Reshaping a minibinder against a flavin reductase

The starting design was an 88-residue minibinder that rested two strands and a helix against a mostly helical face of a Micromonospora flavin reductase. All the structures and changes in binding described here came from computation, not experiment.

The target, possibly one domain of the protein: MNGGTRPHPASPDDHLPVTADWICSTCGADWPCATKQSRLLEEYGHDRAALGVYLASCLAAASAELRRVPVDVLQQRFTGWLPRQRRPF

The starting binder: GKVKIVHPVHVNGRRIRMEVIVDEKDKENFEDLREAFLRAALLFLELVEDPSAKELEAIFEADGHTYIAKVRYNEKKKEYEIILKQIN

Computed backbone of the complex, before any changes:
């Protein structure tokens, strides 16, 4: 029934950027939403360079579509949430 | 030594392949690359906005380093290429 004959259905909380407005597909917030940010940090773990390059690619794509938004504002939106140092404990 | 970090993105029908070449010691300091990423995004936007441009290149300084950025559309792969290389 579930085996190799049926693809796993897409999660309803994929948190993907949709349309040219870059709105989160799941929660309706500006992408990357808080949930996506947390998942990206978990997915990339210690590989901050790869995450940075991924988000820089998204920034470039978004700059071409969100033409009314200054690119430095988009920079803050796409990369400004990244931790600059390890979390204090 | 220099290391290359590559990440393809496919979003809203646009394929973008970003390649970043930096000194290995700077790989762990992503925050030092934010200005360089901003400058690369601005160059990319300039490419997209100019229908006559196939490729753009810029040399700039950011955070104590010199970078060369190159943006182009690869017609064979149907994707944009953004190359950001630290050259000092």
């Amino acid at each position: 029934m579930n085996g190799g004959t049926r693809p796993h259905p897409a999660s309803p909380d994929d948190h993907l950027p949709v349309t040219a407005d870059w709105i989160c597909s799941t929660c309706g917030a500006d992408w990357p939403c808080a949930t996506k940010q947390s998942r990206l940090l978990e997915e990339y773990g210690h590989d901050r360079a790869a995450l940075g390059v991924y988000l820089a690619s998204c920034l470039a794509a978004a700059s071409a579509e969100l033409r009314r938004v200054p690119v430095d504002v988009l920079q803050q939106r796409f990369t400004g949430w990244l931790p600059r140092q390890r979390r204090p404990f | 030594g220099k290391v290359k970090i590559v990440h393809p993105v496919h979003v809203n029908g646009r394929r973008i392949r970003m390649e970043v070449i930096v000194d290995e010691k700077d790989k762990e300091n992503f925050e030092d690359l934010r200005e360089a990423f901003l400058r690369a995004a601005l160059l990319f936007l300039e490419l997209v906005e100019d229908p006559s441009a196939k490729e753009l290149e810029a040399i700039f300084e950011a955070d104590g380093h010199t970078y060369i950025a190159k943006v182009r559309y690869n017609e064979k792969k149907k994707e944009y290429e953004i190359i950001l290389k630290q050259i000092n």

The binder's strands covered the target helix carrying Val53, Tyr54 and Ser57. The binder's own helix placed Phe37 against target Gly52, Val53 and Ala56, and Leu38 against target Val71 and Gln75. Polar contacts included a salt bridge from binder Glu49 to target Arg67. This design served as the first reference, meaning the best binder so far, on which each new design was built and against which it was judged.

The first design combined Ile16Leu, on the binder's second strand, with Phe44Leu, on its helix. The original residues touched target Ala61 and Ala60, respectively. Predicted affinity fell sharply. Leu44 still met Ala60, but Leu16 only grazed Ala61, and hydrogen bonds from binder Asn12 and Arg34 to the target backbone disappeared. Shape may have mattered as much as hydrophobicity here, though neither mutation was tested alone.

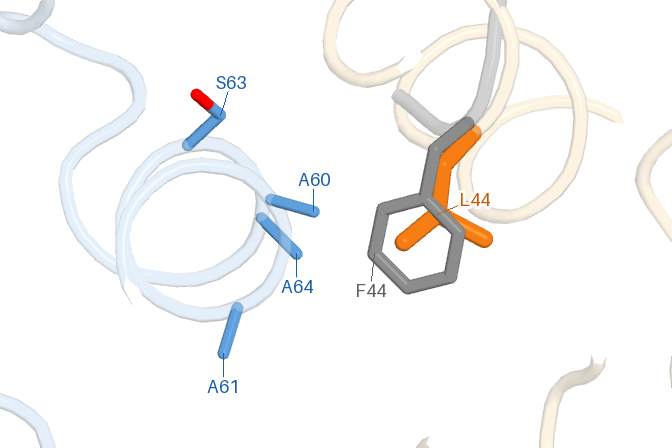
Phe44Leu near target Ala60, Ala61 and Ala64, with the old side chain gray, the new one orange and target residues blue. The close-ups each come from a single predicted structure, whose polar contacts are dashed; some don't hold up in repeat predictions, and the text doesn't count them.

Next came Asn12Glu and Phe37His. Asn12, in a loop, hydrogen-bonded to the target's Thr19 backbone and Glu65, while Phe37 covered target Gly52, Val53 and Ala56. The pair was predicted to bind worse. Glu12 bonded to Thr19 but lost Glu65, and His37 kept only Ala56. Repulsion between the glutamates or poorer coverage of a nonpolar patch could have been responsible.

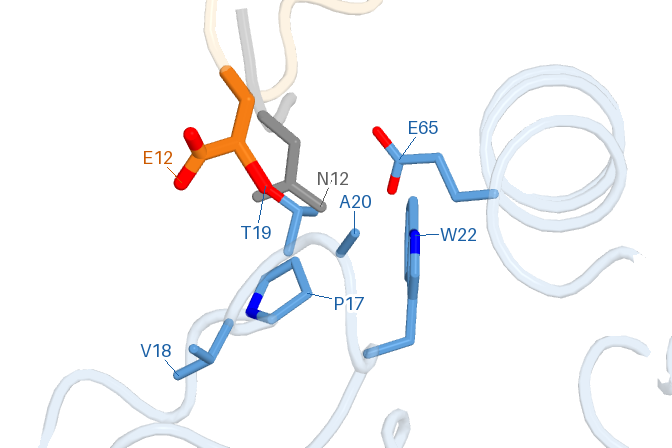
Asn12Glu beside target Thr19, Trp22 and Glu65.

His7Val changed a first-strand residue that hydrogen-bonded to target Tyr44 and also lay against Val53 and Tyr54. Predicted affinity rose, and this became the reference. Val7 gave up Tyr44, kept the other neighbors and added target Ala50. The hydrogen bond was apparently dispensable, and a side chain without a ring may have fitted more easily.

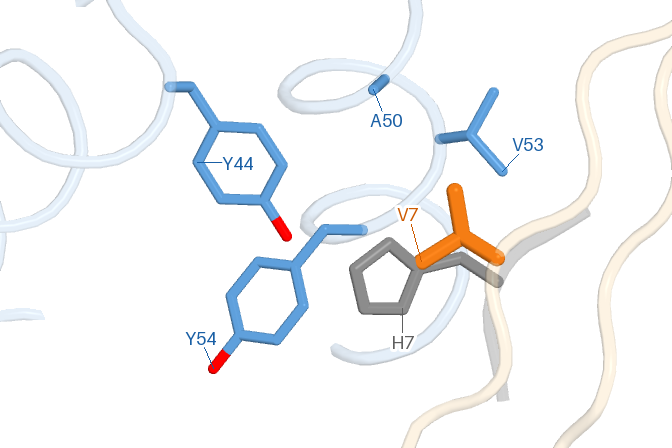
His7Val among target Tyr44, Ala50, Val53 and Tyr54.

Asn12Asp, Ile16Ala, Val20Phe and Leu38Lys arrived together. On the target, Asn12 had bonded to Thr19 and Glu65, Ile16 had touched Ser57 and Ala61, Val20 had met Val53, and Leu38 had met Val71. By the model, this design was far less likely to bind, and it could not be placed reliably. Disturbing several hydrophobic contacts at once was a plausible cause, but no single mutation could be blamed.

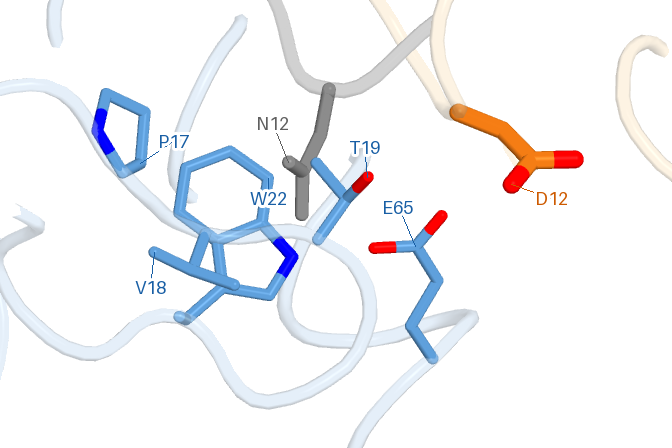
Asn12Asp with target Pro17, Thr19, Trp22 and Glu65.

Glu28Asp shortened a binder loop residue that only brushed target Gln85. It was predicted to be about neutral and was not kept. Asp28 skimmed target Arg48, Ala49 and Gln85, suggesting that neither acid contributed much in this setting.

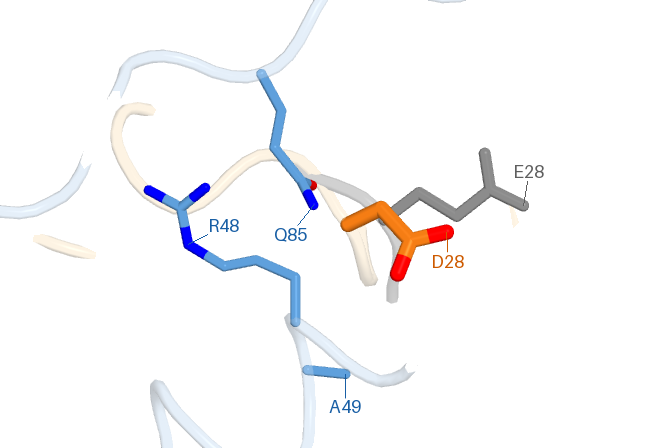
Glu28Asp near target Arg48, Ala49 and Gln85.

The first strand then received Pro8Ser and Val11Ser. Pro8 had no consistent target contact, whereas Val11 leaned on target Pro17 and Trp22. The result was superior by the score, so both mutations were carried forward. Ser11 hydrogen-bonded to target Glu65, while Ser8 stayed out of the interface. A hydroxyl suits a carboxylate partner, but removing proline might also have helped the strand, so the credit could not be divided.

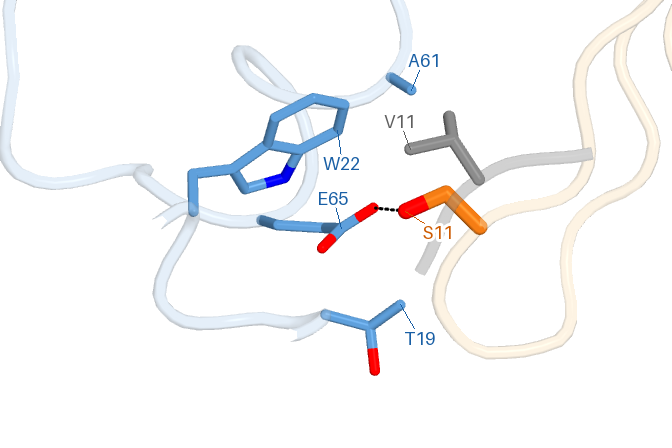
Val11Ser near target Thr19, Trp22 and Glu65, with the old binder laid onto the new pose.

Another design paired Val9Asn with Ile82Tyr. Val9, on the first strand, sat against target Tyr54 and Ser57, and Ile82, on the fifth, scarcely reached target Ala60. The combination was predicted to be strongly deleterious. Asn9 bonded to Ser57 and Tyr82 met Ala60, but the binder shifted and its Ser11 and Asn12 lost contacts with target Glu65. The new contacts seemingly came at the expense of a better arrangement.

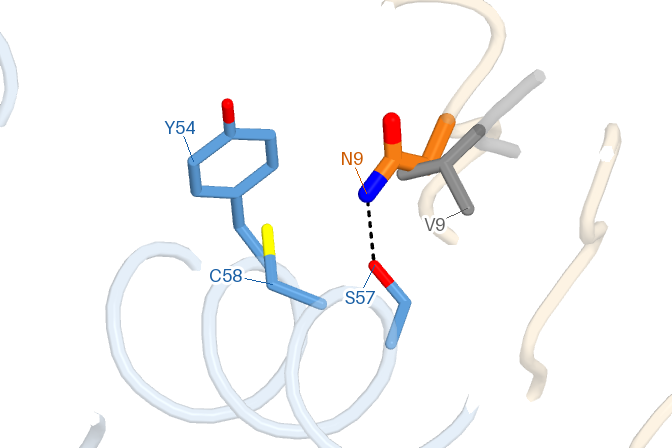
Val9Asn beside target Tyr54, Ser57 and Cys58.

Val7Glu and Phe37Tyr revisited earlier positions. Val7 now touched target Val53 and Tyr54, and Phe37 still covered target Gly52, Val53 and Ala56. This design was predicted to bind better and became the reference. Glu7 kept its neighbors and regained target Ala50, while Tyr37 retained Gly52 and Ala56. Glutamate's methylene groups may have supplied the packing, and tyrosine preserved a broad ring over small residues. Their separate effects remained unknown.

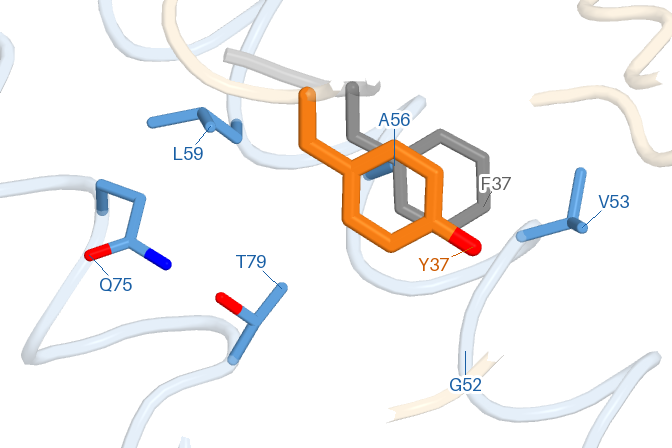
Phe37Tyr with target Gly52, Val53, Ala56 and Gln75.

On the binder's helix, Arg34Asn was combined with Leu38Arg. Arg34 bonded to the backbone of target Leu82, and Leu38 nestled against target Val71, Asp72 and Gln75. Predicted affinity dropped steeply, and no dependable binding arrangement emerged. Forcing a long, charged side chain into leucine's packing site was one possible explanation.

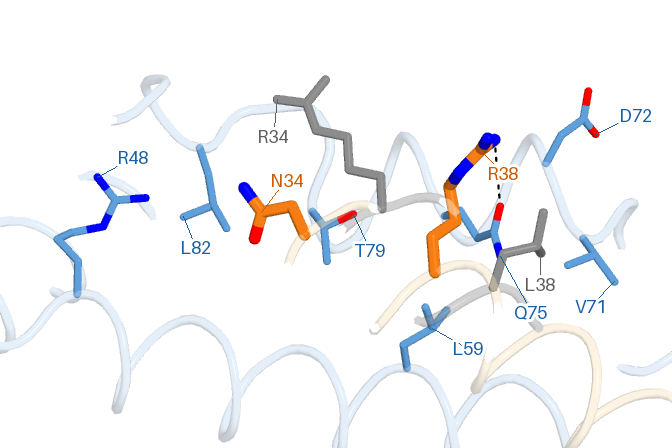
Leu38Arg and Arg34Asn near target Val71, Gln75, Thr79 and Leu82.

Val9Ser and Arg14Tyr altered the first and second strands. Val9 contacted target Ser57, while Arg14 lay at the fringe of target Ala64 and Glu65. The design was far inferior by the score, with its position on the target unresolved. As with Val9Asn, a polar residue at position 9 accompanied the loss, but a second mutation again clouded the cause.

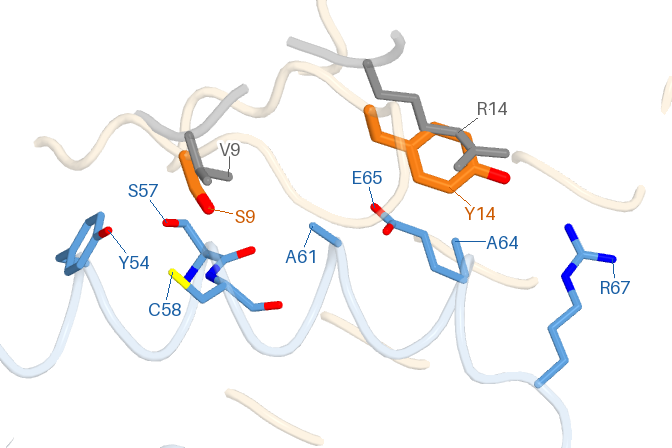
Val9Ser and Arg14Tyr near target Ser57, Ala64 and Glu65, with the variant laid onto the earlier pose.

Glu49Gln removed the charge from the helix residue that formed the salt bridge with target Arg67. Binding was predicted to be much worse, and the model found no convincing placement. Because glutamine is nearly the same size as glutamate, the negative charge was probably what mattered.

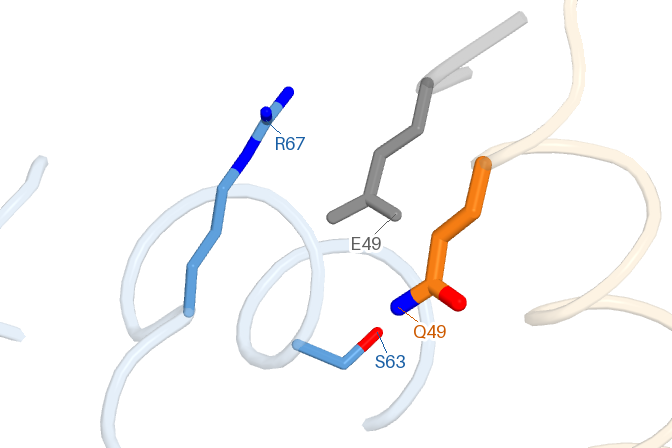
Glu49Gln beside target Ser63 and Arg67.

Ile5Thr was tried alongside Glu28Val. Ile5, on the first strand, covered target Ala49, Ala50 and Val53, while Glu28 had no lasting target contact. The model rated this design far less likely to bind and left its pose uncertain. A smaller, more polar residue may have suited that nonpolar patch poorly, although the loop mutation could also have contributed.

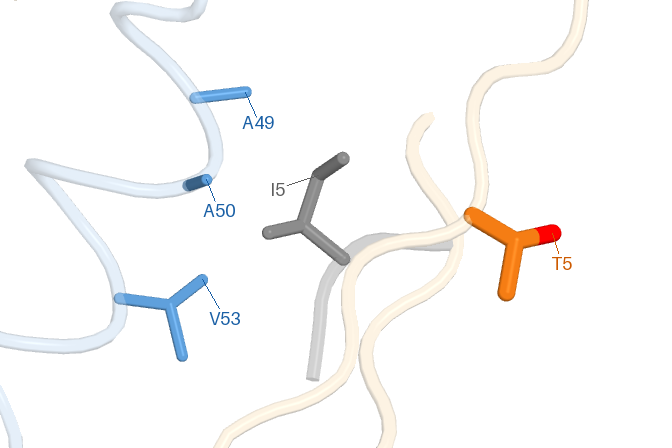
Ile5Thr with target Ala49, Ala50 and Val53.

Lys27Tyr and Glu49Leu replaced a loop lysine that grazed target Ala49 and the glutamate paired with target Arg67. Predicted affinity fell a long way, without a trustworthy pose to inspect. Leucine cannot form a salt bridge, so the result agreed with Glu49Gln, though an effect of Tyr27 could not be excluded.

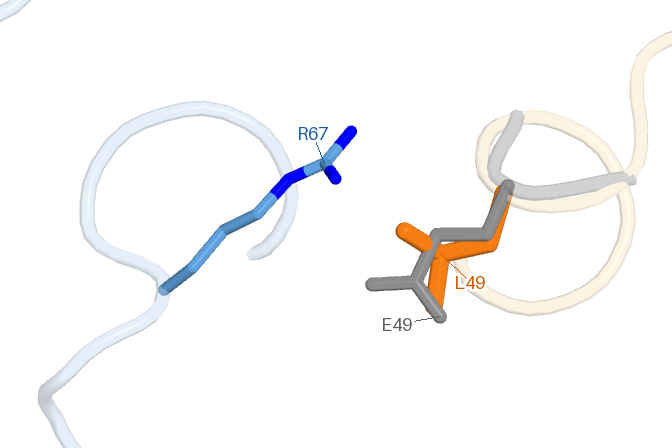
Glu49Leu near target Arg67, with the variant laid onto the earlier pose.

Arg14Leu changed only the second-strand residue that skirted target Ala64 and Glu65. It was predicted to be deleterious. Leu14 reached target Ala61 and binder Glu31 gained a salt bridge to target Arg84, but binder Asn12 lost its packing against Glu65. Arginine's charge may have been useful near that acid despite little direct contact.

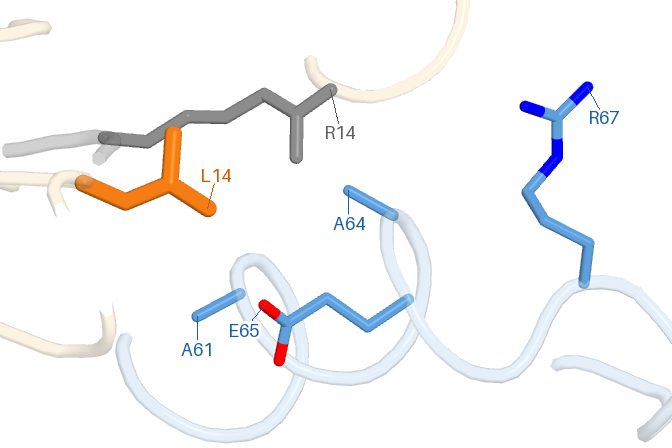
Arg14Leu among target Ala61, Ala64 and Glu65.

Glu28Asp was then tried on the current reference, where Glu28 made no regular contact with the target. This time it was far inferior by the score. Asp28 made no regular contact either, so the contacts did not explain why a previously neutral mutation fared so differently.

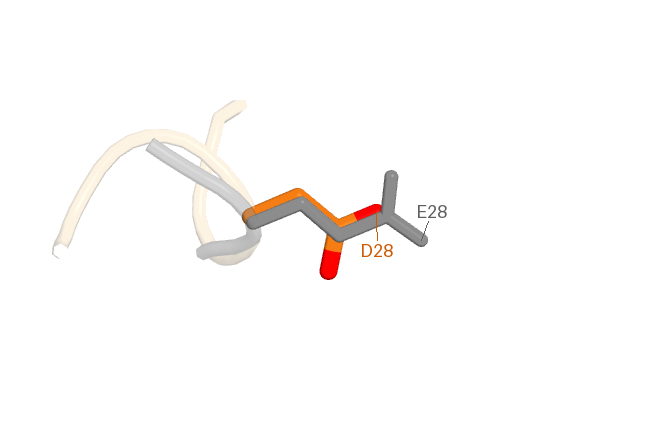
Glu28Asp, with the old binder laid onto the new pose and no target residue close enough to draw.

His10Gln, Arg34Asn, Asp50Asn and His65Lys were introduced together. Of the original binder residues, only Arg34 consistently engaged the target, through the backbone of Leu82. The set was predicted to be beneficial and became the reference. Asn34 settled against target Gln75 and Thr79, hydrogen-bonding to the latter's side chain and backbone, and binder Glu28 gained a bond to the backbone of target Arg48. The other new residues stayed off the interface, making Asn34 a plausible but unproven contributor. Its acceptance here also pointed toward Leu38Arg as the trouble in the earlier pairing.

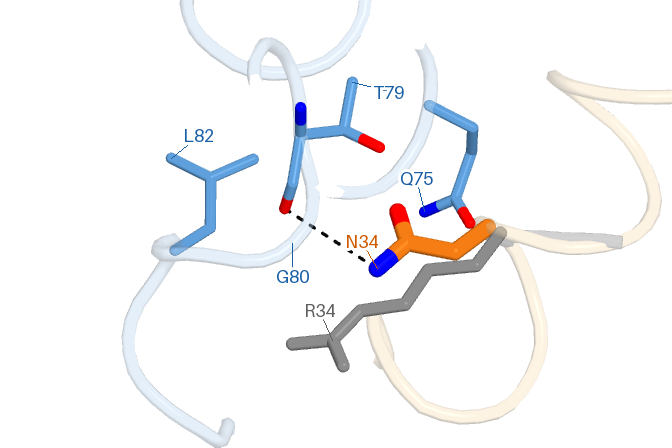
Arg34Asn near target Gln75, Thr79 and Leu82.

Val9Arg, Arg14Lys, Ile16Thr and Phe30Trp spanned the strands and helix. On the target, Val9 touched Ser57, Arg14 brushed Ala64 and Glu65, Ile16 met Ala61, and Phe30 lay against Arg48, Gly52 and Leu82. The design was predicted to bind far worse and had no reliable pose. Crowding by Arg9 or Trp30, or weaker packing by Thr16, could each have played a part.

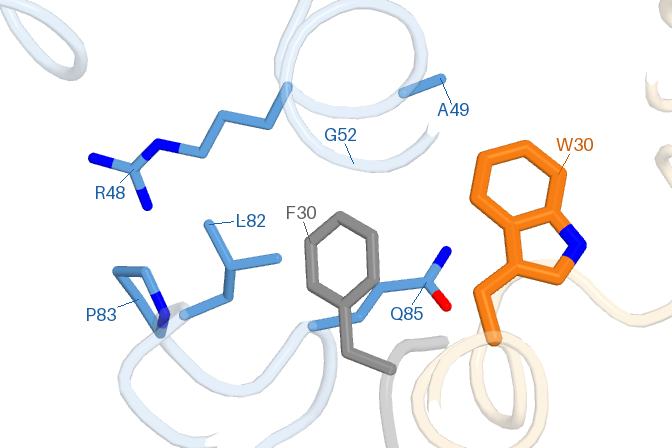
Phe30Trp near target Arg48, Gly52 and Leu82, with the variant laid onto the earlier pose.

The best design overall therefore carried His7Glu, Pro8Ser, His10Gln, Val11Ser, Arg34Asn, Phe37Tyr, Asp50Asn and His65Lys. It was predicted to bind far better than the start, with a confidently modelled interface.

Its sequence: GKVKIVESVQSNGRRIRMEVIVDEKDKENFEDLNEAYLRAALLFLELVENPSAKELEAIFEADGKTYIAKVRYNEKKKEYEIILKQIN

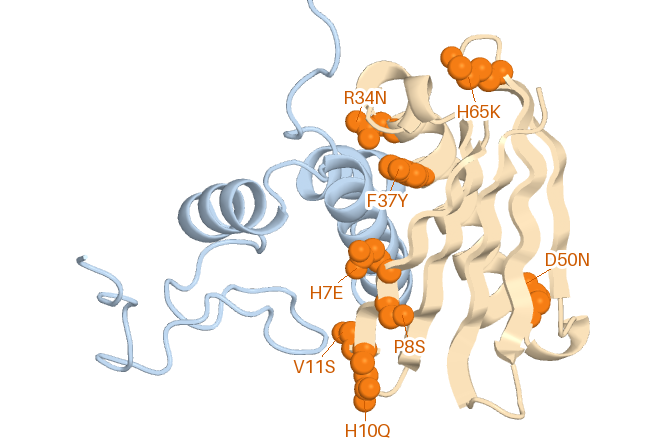
The final complex, with the target pale blue, the binder pale orange and side chains that differ from the start as orange spheres.

Against this target, the predictions favored close, mostly nonpolar packing along the helix from Ala49 to Ala64. The binder supplied it through Ile5, Val9, Ile16, Met18 and Val20 on its strands and Phe30, Tyr37 and Phe44 on its helix, with Leu38 covering target Val71. Binder position 7 accepted valine or glutamate, and position 37 phenylalanine or tyrosine. Around that core, the clearest preference was for a negative charge at binder position 49, facing target Arg67. Small hydrogen-bonding residues at binder position 11, facing target Glu65, and position 34, facing target Thr79, also featured in favored designs.

The predictions argued against neutralizing binder Glu49 or replacing Arg14 with leucine. Less certainly, since these mutations came in groups, they disfavored polar residues at binder positions 5 and 9, an acid at 12, substitutes for Ile16 and a positive charge at 38.